# Antibody Fv variants against the ribonuclease P protein

The target is the protein component of ribonuclease P from Gammaproteobacteria, part of the enzyme that trims the 5′ ends of precursor tRNAs. Its site is rich in basic residues and centres on a helix that runs into a strand, with neighbouring strands alongside.

Target sequence: MTEANTETPSSHRFRHPSRIPDKASFGRVFKQANRSRDKMFTILYRDNRSNKARLGLAVSKKNCRKATGRNRLKRIIRESFRDEQGHLSGIDIVVLNQPAATNANNKALFLSLKKHWQHCSDQTPKTAG

Starting Fv: VH: QVQLQESGPGLVKPSETLSLTCTVSGFSSDLGVLHWVRQAPGKGLEWLGVISVDEYIDYNTPFTSRLTISVDTSKNQFSLKLSSVTAADTAVYYCARSDDDAFAHWGQGTLVTVSS VL: EIVLTQSPDFQSVTPKEKVTITCRASQSVSNYLHWYQQKPDQSPKLLIKHANQLASGIPSRFSGSGSGTDFTLTINSLEAEDAATYYCQQTHGDPFTFGQGTKLEIK

Here is the predicted structure of the unmutated complex.
């Protein structure tokens, strides 16, 4: 609370990203989502009628064969989301990797994700999610 | 702009498998969230199921044992197979693409008649 | 499953009149209710999404209202080309369902 002040970069380091809580909620994002896509990621998103930003990951073996690579992508996605989740209130978001993400450097991945978060925020009403 | 076109046999015998394909064109980045809907003659619309990104699939409950939806991204096609058909499955079958739940793009529909 | 009941089933209407069609859901669908127009031998066409948002390319004489369980489609100043069957659809609950339809004819 301090929430306005905790929106600074340093305060974001203490938050853990909220997760989409169950299989039904996860599936609803796939069935009823808006989409944002670039070379690195496909983002599915929809309002969730709450005041929380919630993240789901669908990092596939099809698009990233090595487990270490998938774990790297998951870590980068979670870190990026944690930094921006204050701006994503009321949105459920599922992130899917594209093949090009596997070998992209960290800067490119974070830049891609930031643009996606902004798109999700811009396209989703901020009233009761 | 997105266009969808259904294709497949118009006549299917009872107990056999109904098989349809929907070809998607005019999209900018991906095939999208794709649905099958049917309409029996003189009747309303019935949602059958959906295939979404990364081949996420869900079926309307009465069809879970008979219905298979699949996608071939190399051909920009998705398909419906409905097994063990009866006369009750006679309908116009539509494919549709949704954005934010609303079905903004529909194919022209194809009539499938189940008759011996 | 969520049942959508439309009223009326059929209406014969004079051009330039205002027409209202209702859709009642068996339980709340919030604003996840959409309206479609279907002319004979044609596929459905999206008119209204999310209860009250006019779809791209749809004339402003069409409008939608409501939330929860009670929804209305309004055609202000009916034109001959509006003769069609109208369906509501909910996408709040599983499975997605449609109303039974309302057929409008021109006198």
């Amino acid at each position: 609370m301090t929430e306005a002040n905790t929106e600074t970069p340093s305060s974001h380091r203490f938050r853990h990203p909220s997760r989409i809580p169950d299989k039904a909620s996860f599936g609803r994002v796939f069935k009823q989502a808006n989409r944002s896509r670039d070379k690195m990621f496909t983002i599915l998103y929809r309002d969730n009628r709450s005041n929380k930003a919630r993240l789901g990951l669908a990092v596939s073996k099809k698009n990233c064969r090595k487990a270490t690579g998938r774990n790297r992508l998951k870590r980068i996605i979670r870190e990026s989301f944690r930094d921006e989740q204050g701006h994503l209130s009321g949105i459920d978001i599922v992130v899917l990797n594209q093949p090009a993400a596997t070998n992209a450097n960290n800067k490119a991945l974070f830049l891609s994700l930031k643009k996606h978060w902004q798109h999700c925020s811009d396209q989703t009403p901020k009233t009761a999610g | 702009q997105v266009q969808l076109q259904e294709s497949g046999p118009g006549l299917v015998k009872p107990s056999e498998t109904l098989s349809l394909t929907c070809t998607v064109s005019g999209f900018s980045s991906d095939l999208g969230v794709l649905h099958w809907v049917r309409q029996a003659p003189g009747k309303g619309l019935e949602w059958l199921g959906v295939i979404s990104v990364d081949e996420y699939i869900d079926y309307n409950t009465p069809f879970t044992s008979r219905l298979t939806i699949s996608v071939d991204t190399s051909k920009n096609q998705f398909s419906l197979k409905l097994s063990s058909v009866t006369a009750a499955d006679t309908a116009v079958y539509y494919c549709a693409r949704s954005d934010d739940d609303a079905f903004a793009h529909w194919g022209q529909g194809t009539l499938v008649t189940v008759s011996s | 499953e969520i049942v959508l009941t439309q009223s009326p089933d059929f209406q014969s209407v004079t051009p330039k009149e205002k027409v209202t069609i209702t859709c009642r859901a068996s339980q709340s669908v919030s604003n996840y209710l959409h309206w479609y127009q279907q002319k004979p031998d044609q596929s459905p066409k999206l008119l209204i999404k999310h209860a009250n948002q006019l779809a791209s390319g749809i004339p402003s004489r069409f409008s939608g209202s409501g939330s929860g369980t009670d929804f209305t489609l309004t055609i202000n100043s009916l034109e001959a080309e509006d003769a069609a069957t109208y369906y509501c659809q909910q996408t709040h609950g599983d499975p997605f369902t449609f109303g039974q339809g309302t057929k409008l004819e021109i006198k």

Residues are numbered sequentially along each chain, without an antibody numbering scheme. All structures and binding outcomes here come from computation, and none has been measured.

## CDR-H3 and the light-chain loops at target K31 to R35

The first variant combines heavy-chain D100L and D101A, and predicted binding is greatly reduced from the start. In the starting design, heavy-chain D100 hydrogen bonds to target N34 and lies against it, while heavy-chain D101 rests on target Q32. The edits strip two negative charges from a loop facing a basic surface, which may matter, but the variant has no reliable modelled placement to show the cause.

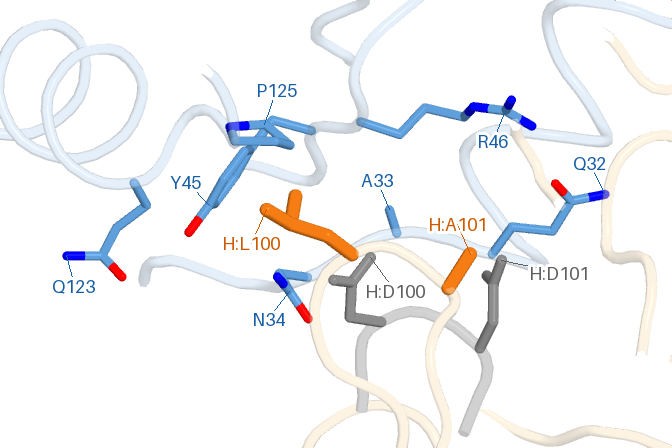
Heavy-chain D100L and D101A near target Q32, N34 and R46, with old side chains in gray, new ones in orange and target residues in blue. Here and below, any dashes link polar atoms that lie close in one sampled model; the text follows the consensus of the predictions, so the two can differ.

With heavy-chain R97Y and light-chain D94P, computed binding drops far below that of the start. Heavy-chain R97 sits close to the like charge of target R35, whereas light-chain D94 forms a salt bridge with target K31. Losing that bridge or constraining the loop with proline could outweigh any relief from repulsion, though the new contacts are uncertain.

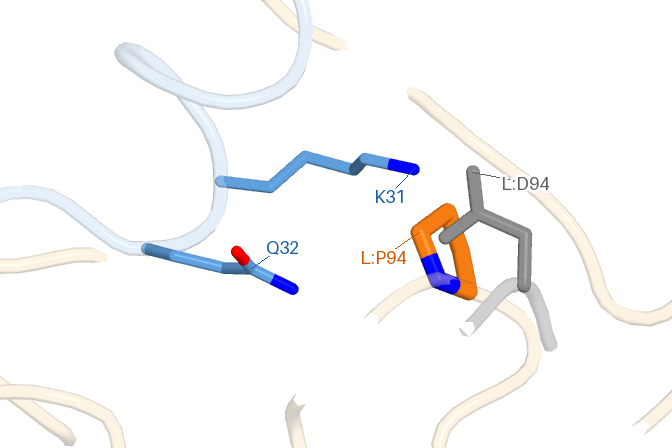
Light-chain D94P beside target K31 and Q32, with the variant overlaid on the earlier design's pose.

Heavy-chain V33F with light-chain Y32R also reduces predicted binding sharply. The original valine touches target K31, and the tyrosine hydrogen bonds to target R46 and D47. No dependable arrangement emerges for the variant. Phenylalanine may be too bulky, and arginine may be repelled by target R46 and R49.

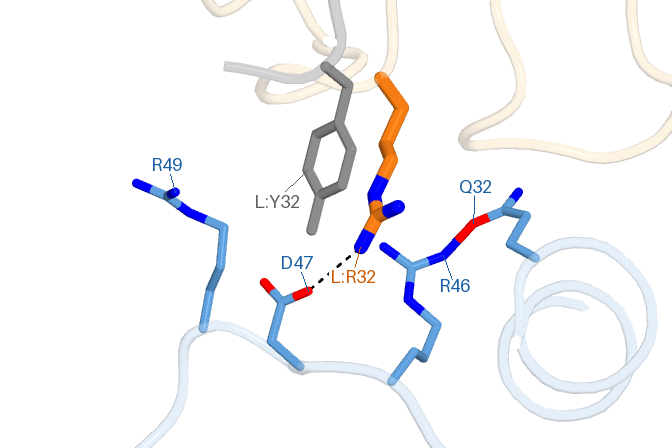
Light-chain Y32R near target R46, D47 and R49.

## CDR-H2 and CDR-H3 along the target strands

Heavy-chain V53G and D100L together send computed binding far above that of the start. Heavy-chain L100 lies against target A33, N34 and R46 and hydrogen bonds to N34 through its backbone. Leucine plausibly suits the nonpolar portions of these residues. Glycine gives up the valine's packing on target L44 and L96 and only grazes target R35, but that arginine gains packing from heavy-chain D30 and V33 and a hydrogen bond from heavy-chain S52.

Target R35 also loses both its unfavourable neighbour, heavy-chain R97, and its salt bridge to heavy-chain D99. Since D100L fares poorly alongside D101A in the first variant, glycine may let the interface settle differently, although neither edit is tested alone. Both carry forward in the best design so far.

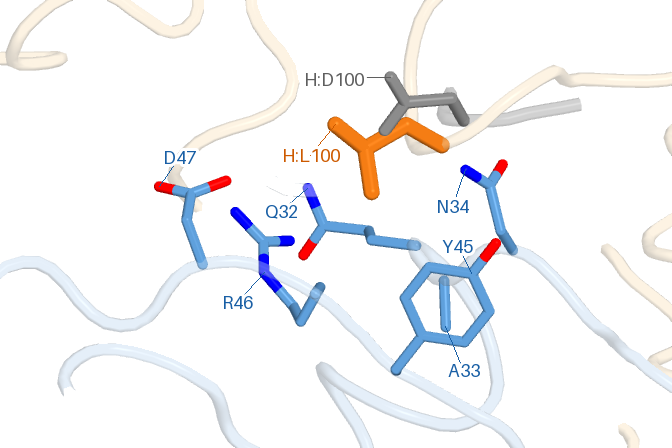
Heavy-chain D100L among target A33, N34 and R46.

On this new background, heavy-chain E55D and L100D reduce predicted binding by a wide margin. Heavy-chain E55 forms a salt bridge with target R35 and touches target L96, contacts that the shorter aspartate may not reach. The second edit removes the leucine that covers target A33, N34 and R46. Either loss could contribute, and the variant cannot be placed with confidence.

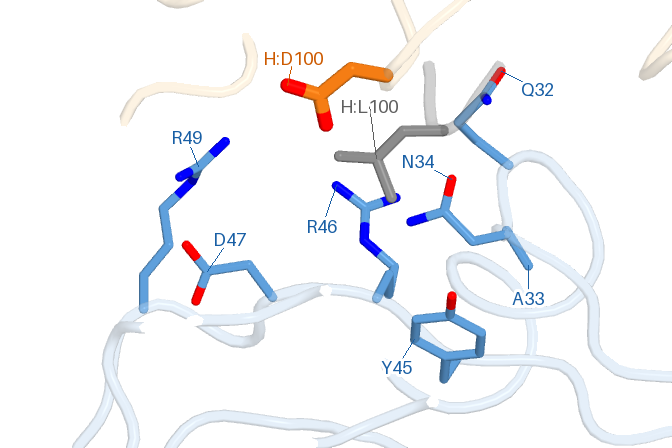
Heavy-chain L100D with target A33, N34, R46 and D47.

## Around the helix at target K31 and Q32

Computed binding goes down steeply with light-chain T91Q and F96N. In the best design so far, the backbone of light-chain T91 hydrogen bonds to target Q32, and the light-chain F96 ring lies against target K31 and Q32. The new geometry is unresolved, but asparagine probably cannot replace the ring's broad surface.

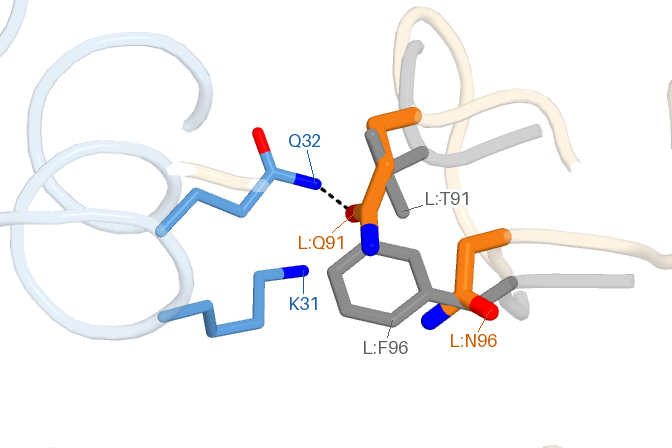
Light-chain T91Q and F96N beside target K31 and Q32.

The next variant carries heavy-chain D54Q and D101A, and predicted binding is improved. Glutamine replaces the aspartate's salt bridge to target K62 with a hydrogen bond. Alanine keeps the packing on target Q32 and adds a backbone-to-backbone hydrogen bond with it, perhaps because a small, neutral side chain allows a closer approach. Elsewhere, light-chain Y32 shifts its hydrogen bond to the backbone of target D47, and light-chain N31 loses one to target R49.

Both edits are kept. The best design so far now contains the very pair used in the first variant, which suggests that its effect depends on the accompanying CDR-H2 residues.

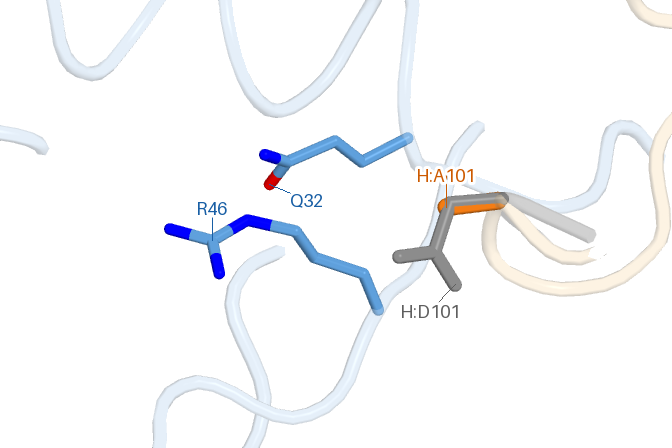
Heavy-chain D101A near target Q32 and R46.

Pairing heavy-chain V50I with light-chain T91N lowers computed binding greatly. The valine contacts target K31, and the threonine's backbone bonds to target Q32. With no trustworthy structure for the variant, crowding by isoleucine and a shifted light-chain loop are only possibilities.

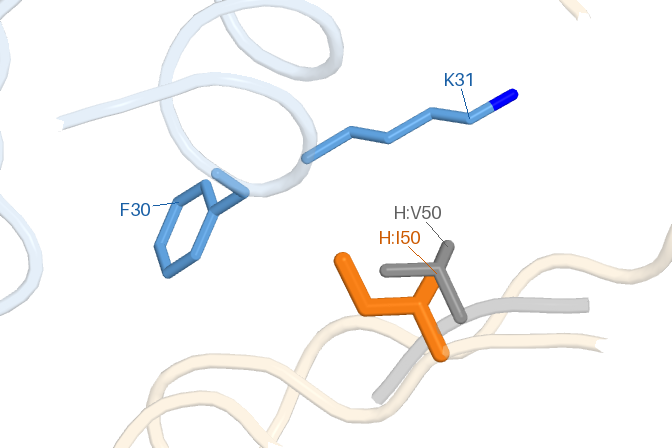
Heavy-chain V50I next to target F30 and K31.

With heavy-chain D99E and light-chain F96Y, computed binding goes up. The aspartate's hydrogen bond to target N34 gives way to a glancing contact from glutamate, while tyrosine rests on target K31 just as phenylalanine does. These local contacts do not explain the gain, though a salt bridge gained between heavy-chain D30 and target R37 may contribute. Both edits join the best design so far.

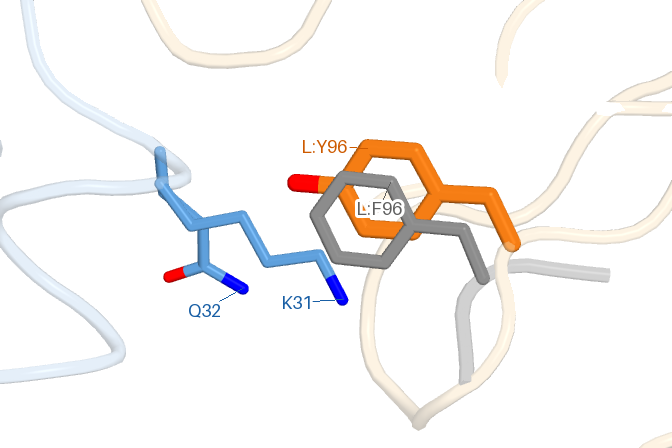
Light-chain F96Y beside target K31 and Q32.

## The target surface from A33 to R37 and R46

Heavy-chain S29D and L100G leave predicted binding much reduced. The serine packs against target R37 and hydrogen bonds with it, whereas aspartate hardly reaches it. Glycine only skims target K31 to N34, losing the leucine's packing and backbone hydrogen bond. Heavy-chain D30 and V33 also stop packing against target R35, and new light-chain contacts with target Q32 and R46 apparently cannot compensate.

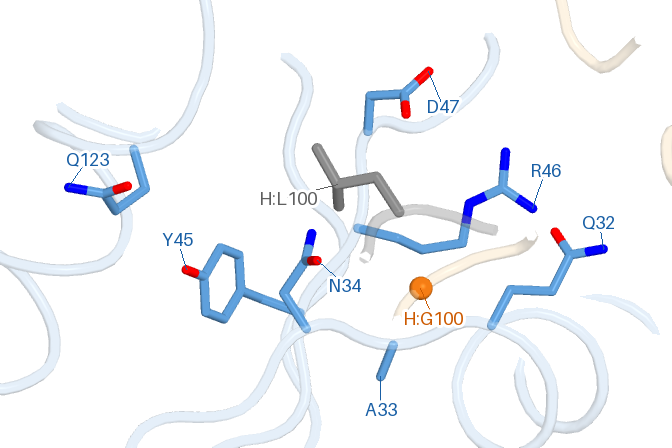
Heavy-chain L100G with target Q32, A33, N34 and R46.

For heavy-chain G53Q with L100Y, computed binding falls a long way. Tyrosine retains packing on target A33, N34 and R46 and adds hydrogen bonds to target D47, but glutamine finds no consistent partner. Meanwhile, heavy-chain S29 loses its bond to the backbone of target R37, and heavy-chain D30 loses its packing on target R35 and its bridge to R37. A side chain at heavy-chain position 53 may displace CDR-H1, though the larger tyrosine could also be responsible.

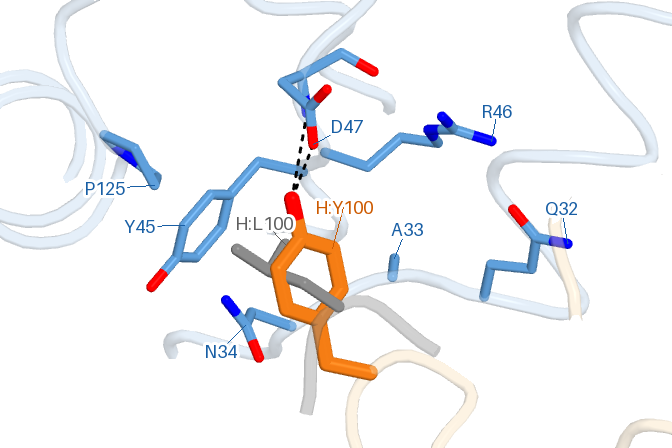
Heavy-chain L100Y among target A33, N34, R46 and D47.

## The loops enclosing target F30 to R35

Predicted binding is strongly reduced by heavy-chain D58Y with light-chain Y96S. Both original residues meet target K31, the aspartate through a salt bridge and the tyrosine through packing. The variant's placement is uncertain, but taking away both a charge partner and an aromatic wall probably leaves the lysine poorly held.

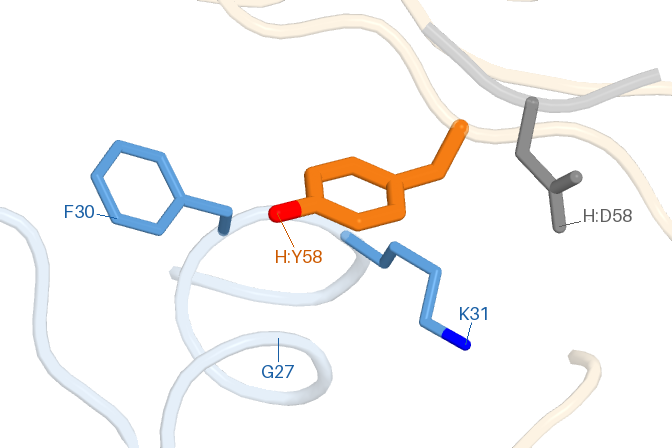
Heavy-chain D58Y near target G27, F30 and K31.

Heavy-chain G32D and A101T bring computed binding far down. The glycine just brushes target R35, and the alanine sits against target Q32 with their backbones hydrogen bonded. An acid near an arginine looks attractive, yet either position may lack room for a larger residue. No reliable complex is available to check this.

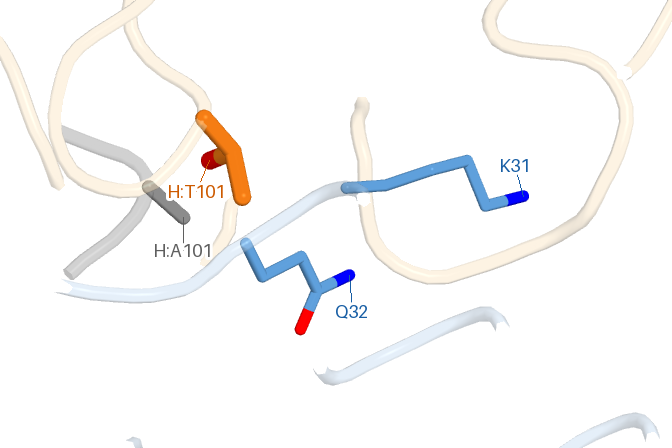
Heavy-chain A101T beside target K31 and Q32.

Combining heavy-chain S52Y and E99D gives a large reduction in predicted binding. The serine packs against target F30 and hydrogen bonds to its backbone and to target R35, in a space that tyrosine probably overfills. The other edit swaps a glutamate that scarcely meets target N34 for the aspartate tolerated in earlier designs. That makes S52Y the likelier cause, although the edits are not separated and the new contacts are unresolved.

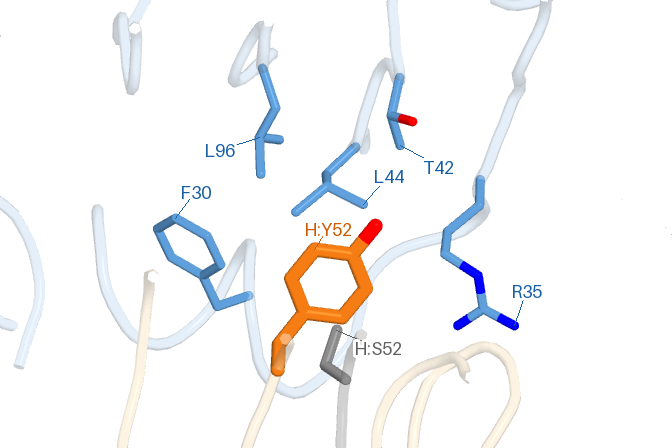
Heavy-chain S52Y among target F30, R35, L44 and L96.

## The whole interface

The best design overall carries heavy-chain V53G, D54Q, D99E, D100L and D101A with light-chain F96Y. Its predicted binding is greatly improved over the start, and its interface is modelled with confidence.

Final Fv: VH: QVQLQESGPGLVKPSETLSLTCTVSGFSSDLGVLHWVRQAPGKGLEWLGVISGQEYIDYNTPFTSRLTISVDTSKNQFSLKLSSVTAADTAVYYCARSELAAFAHWGQGTLVTVSS VL: EIVLTQSPDFQSVTPKEKVTITCRASQSVSNYLHWYQQKPDQSPKLLIKHANQLASGIPSRFSGSGSGTDFTLTINSLEAEDAATYYCQQTHGDPYTFGQGTKLEIK

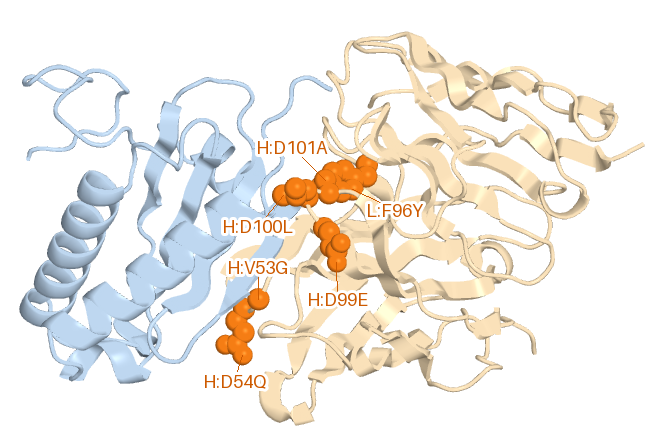
The whole final complex, with the target in pale blue, the binder in pale orange and side chains that differ from the start as orange spheres.

The predictions favor meeting this target's basic residues with both charge and packing. Target K31 pairs with heavy-chain D58 and light-chain D94, surrounded by nonpolar or aromatic side chains at heavy-chain V33, W47, V50 and Y56 and light-chain Y96. Target R35 takes the acids at heavy-chain D30 and E55, and D30 also reaches target R37. Small hydrogen-bonding serines suit heavy-chain positions 29 and 52.

Leucine at heavy-chain position 100, over target A33, N34 and R46, is favored in company with glycine at position 53. In that setting, alanine at heavy-chain position 101 fits against target Q32, which also bonds to the backbone of light-chain T91.

Because every variant changes two residues, preferences at single positions remain inferences. The predictions argue against enlarging the small residues lining the interface, removing the acidic or aromatic partners of target K31, and adding positive charge near target R46 and R49.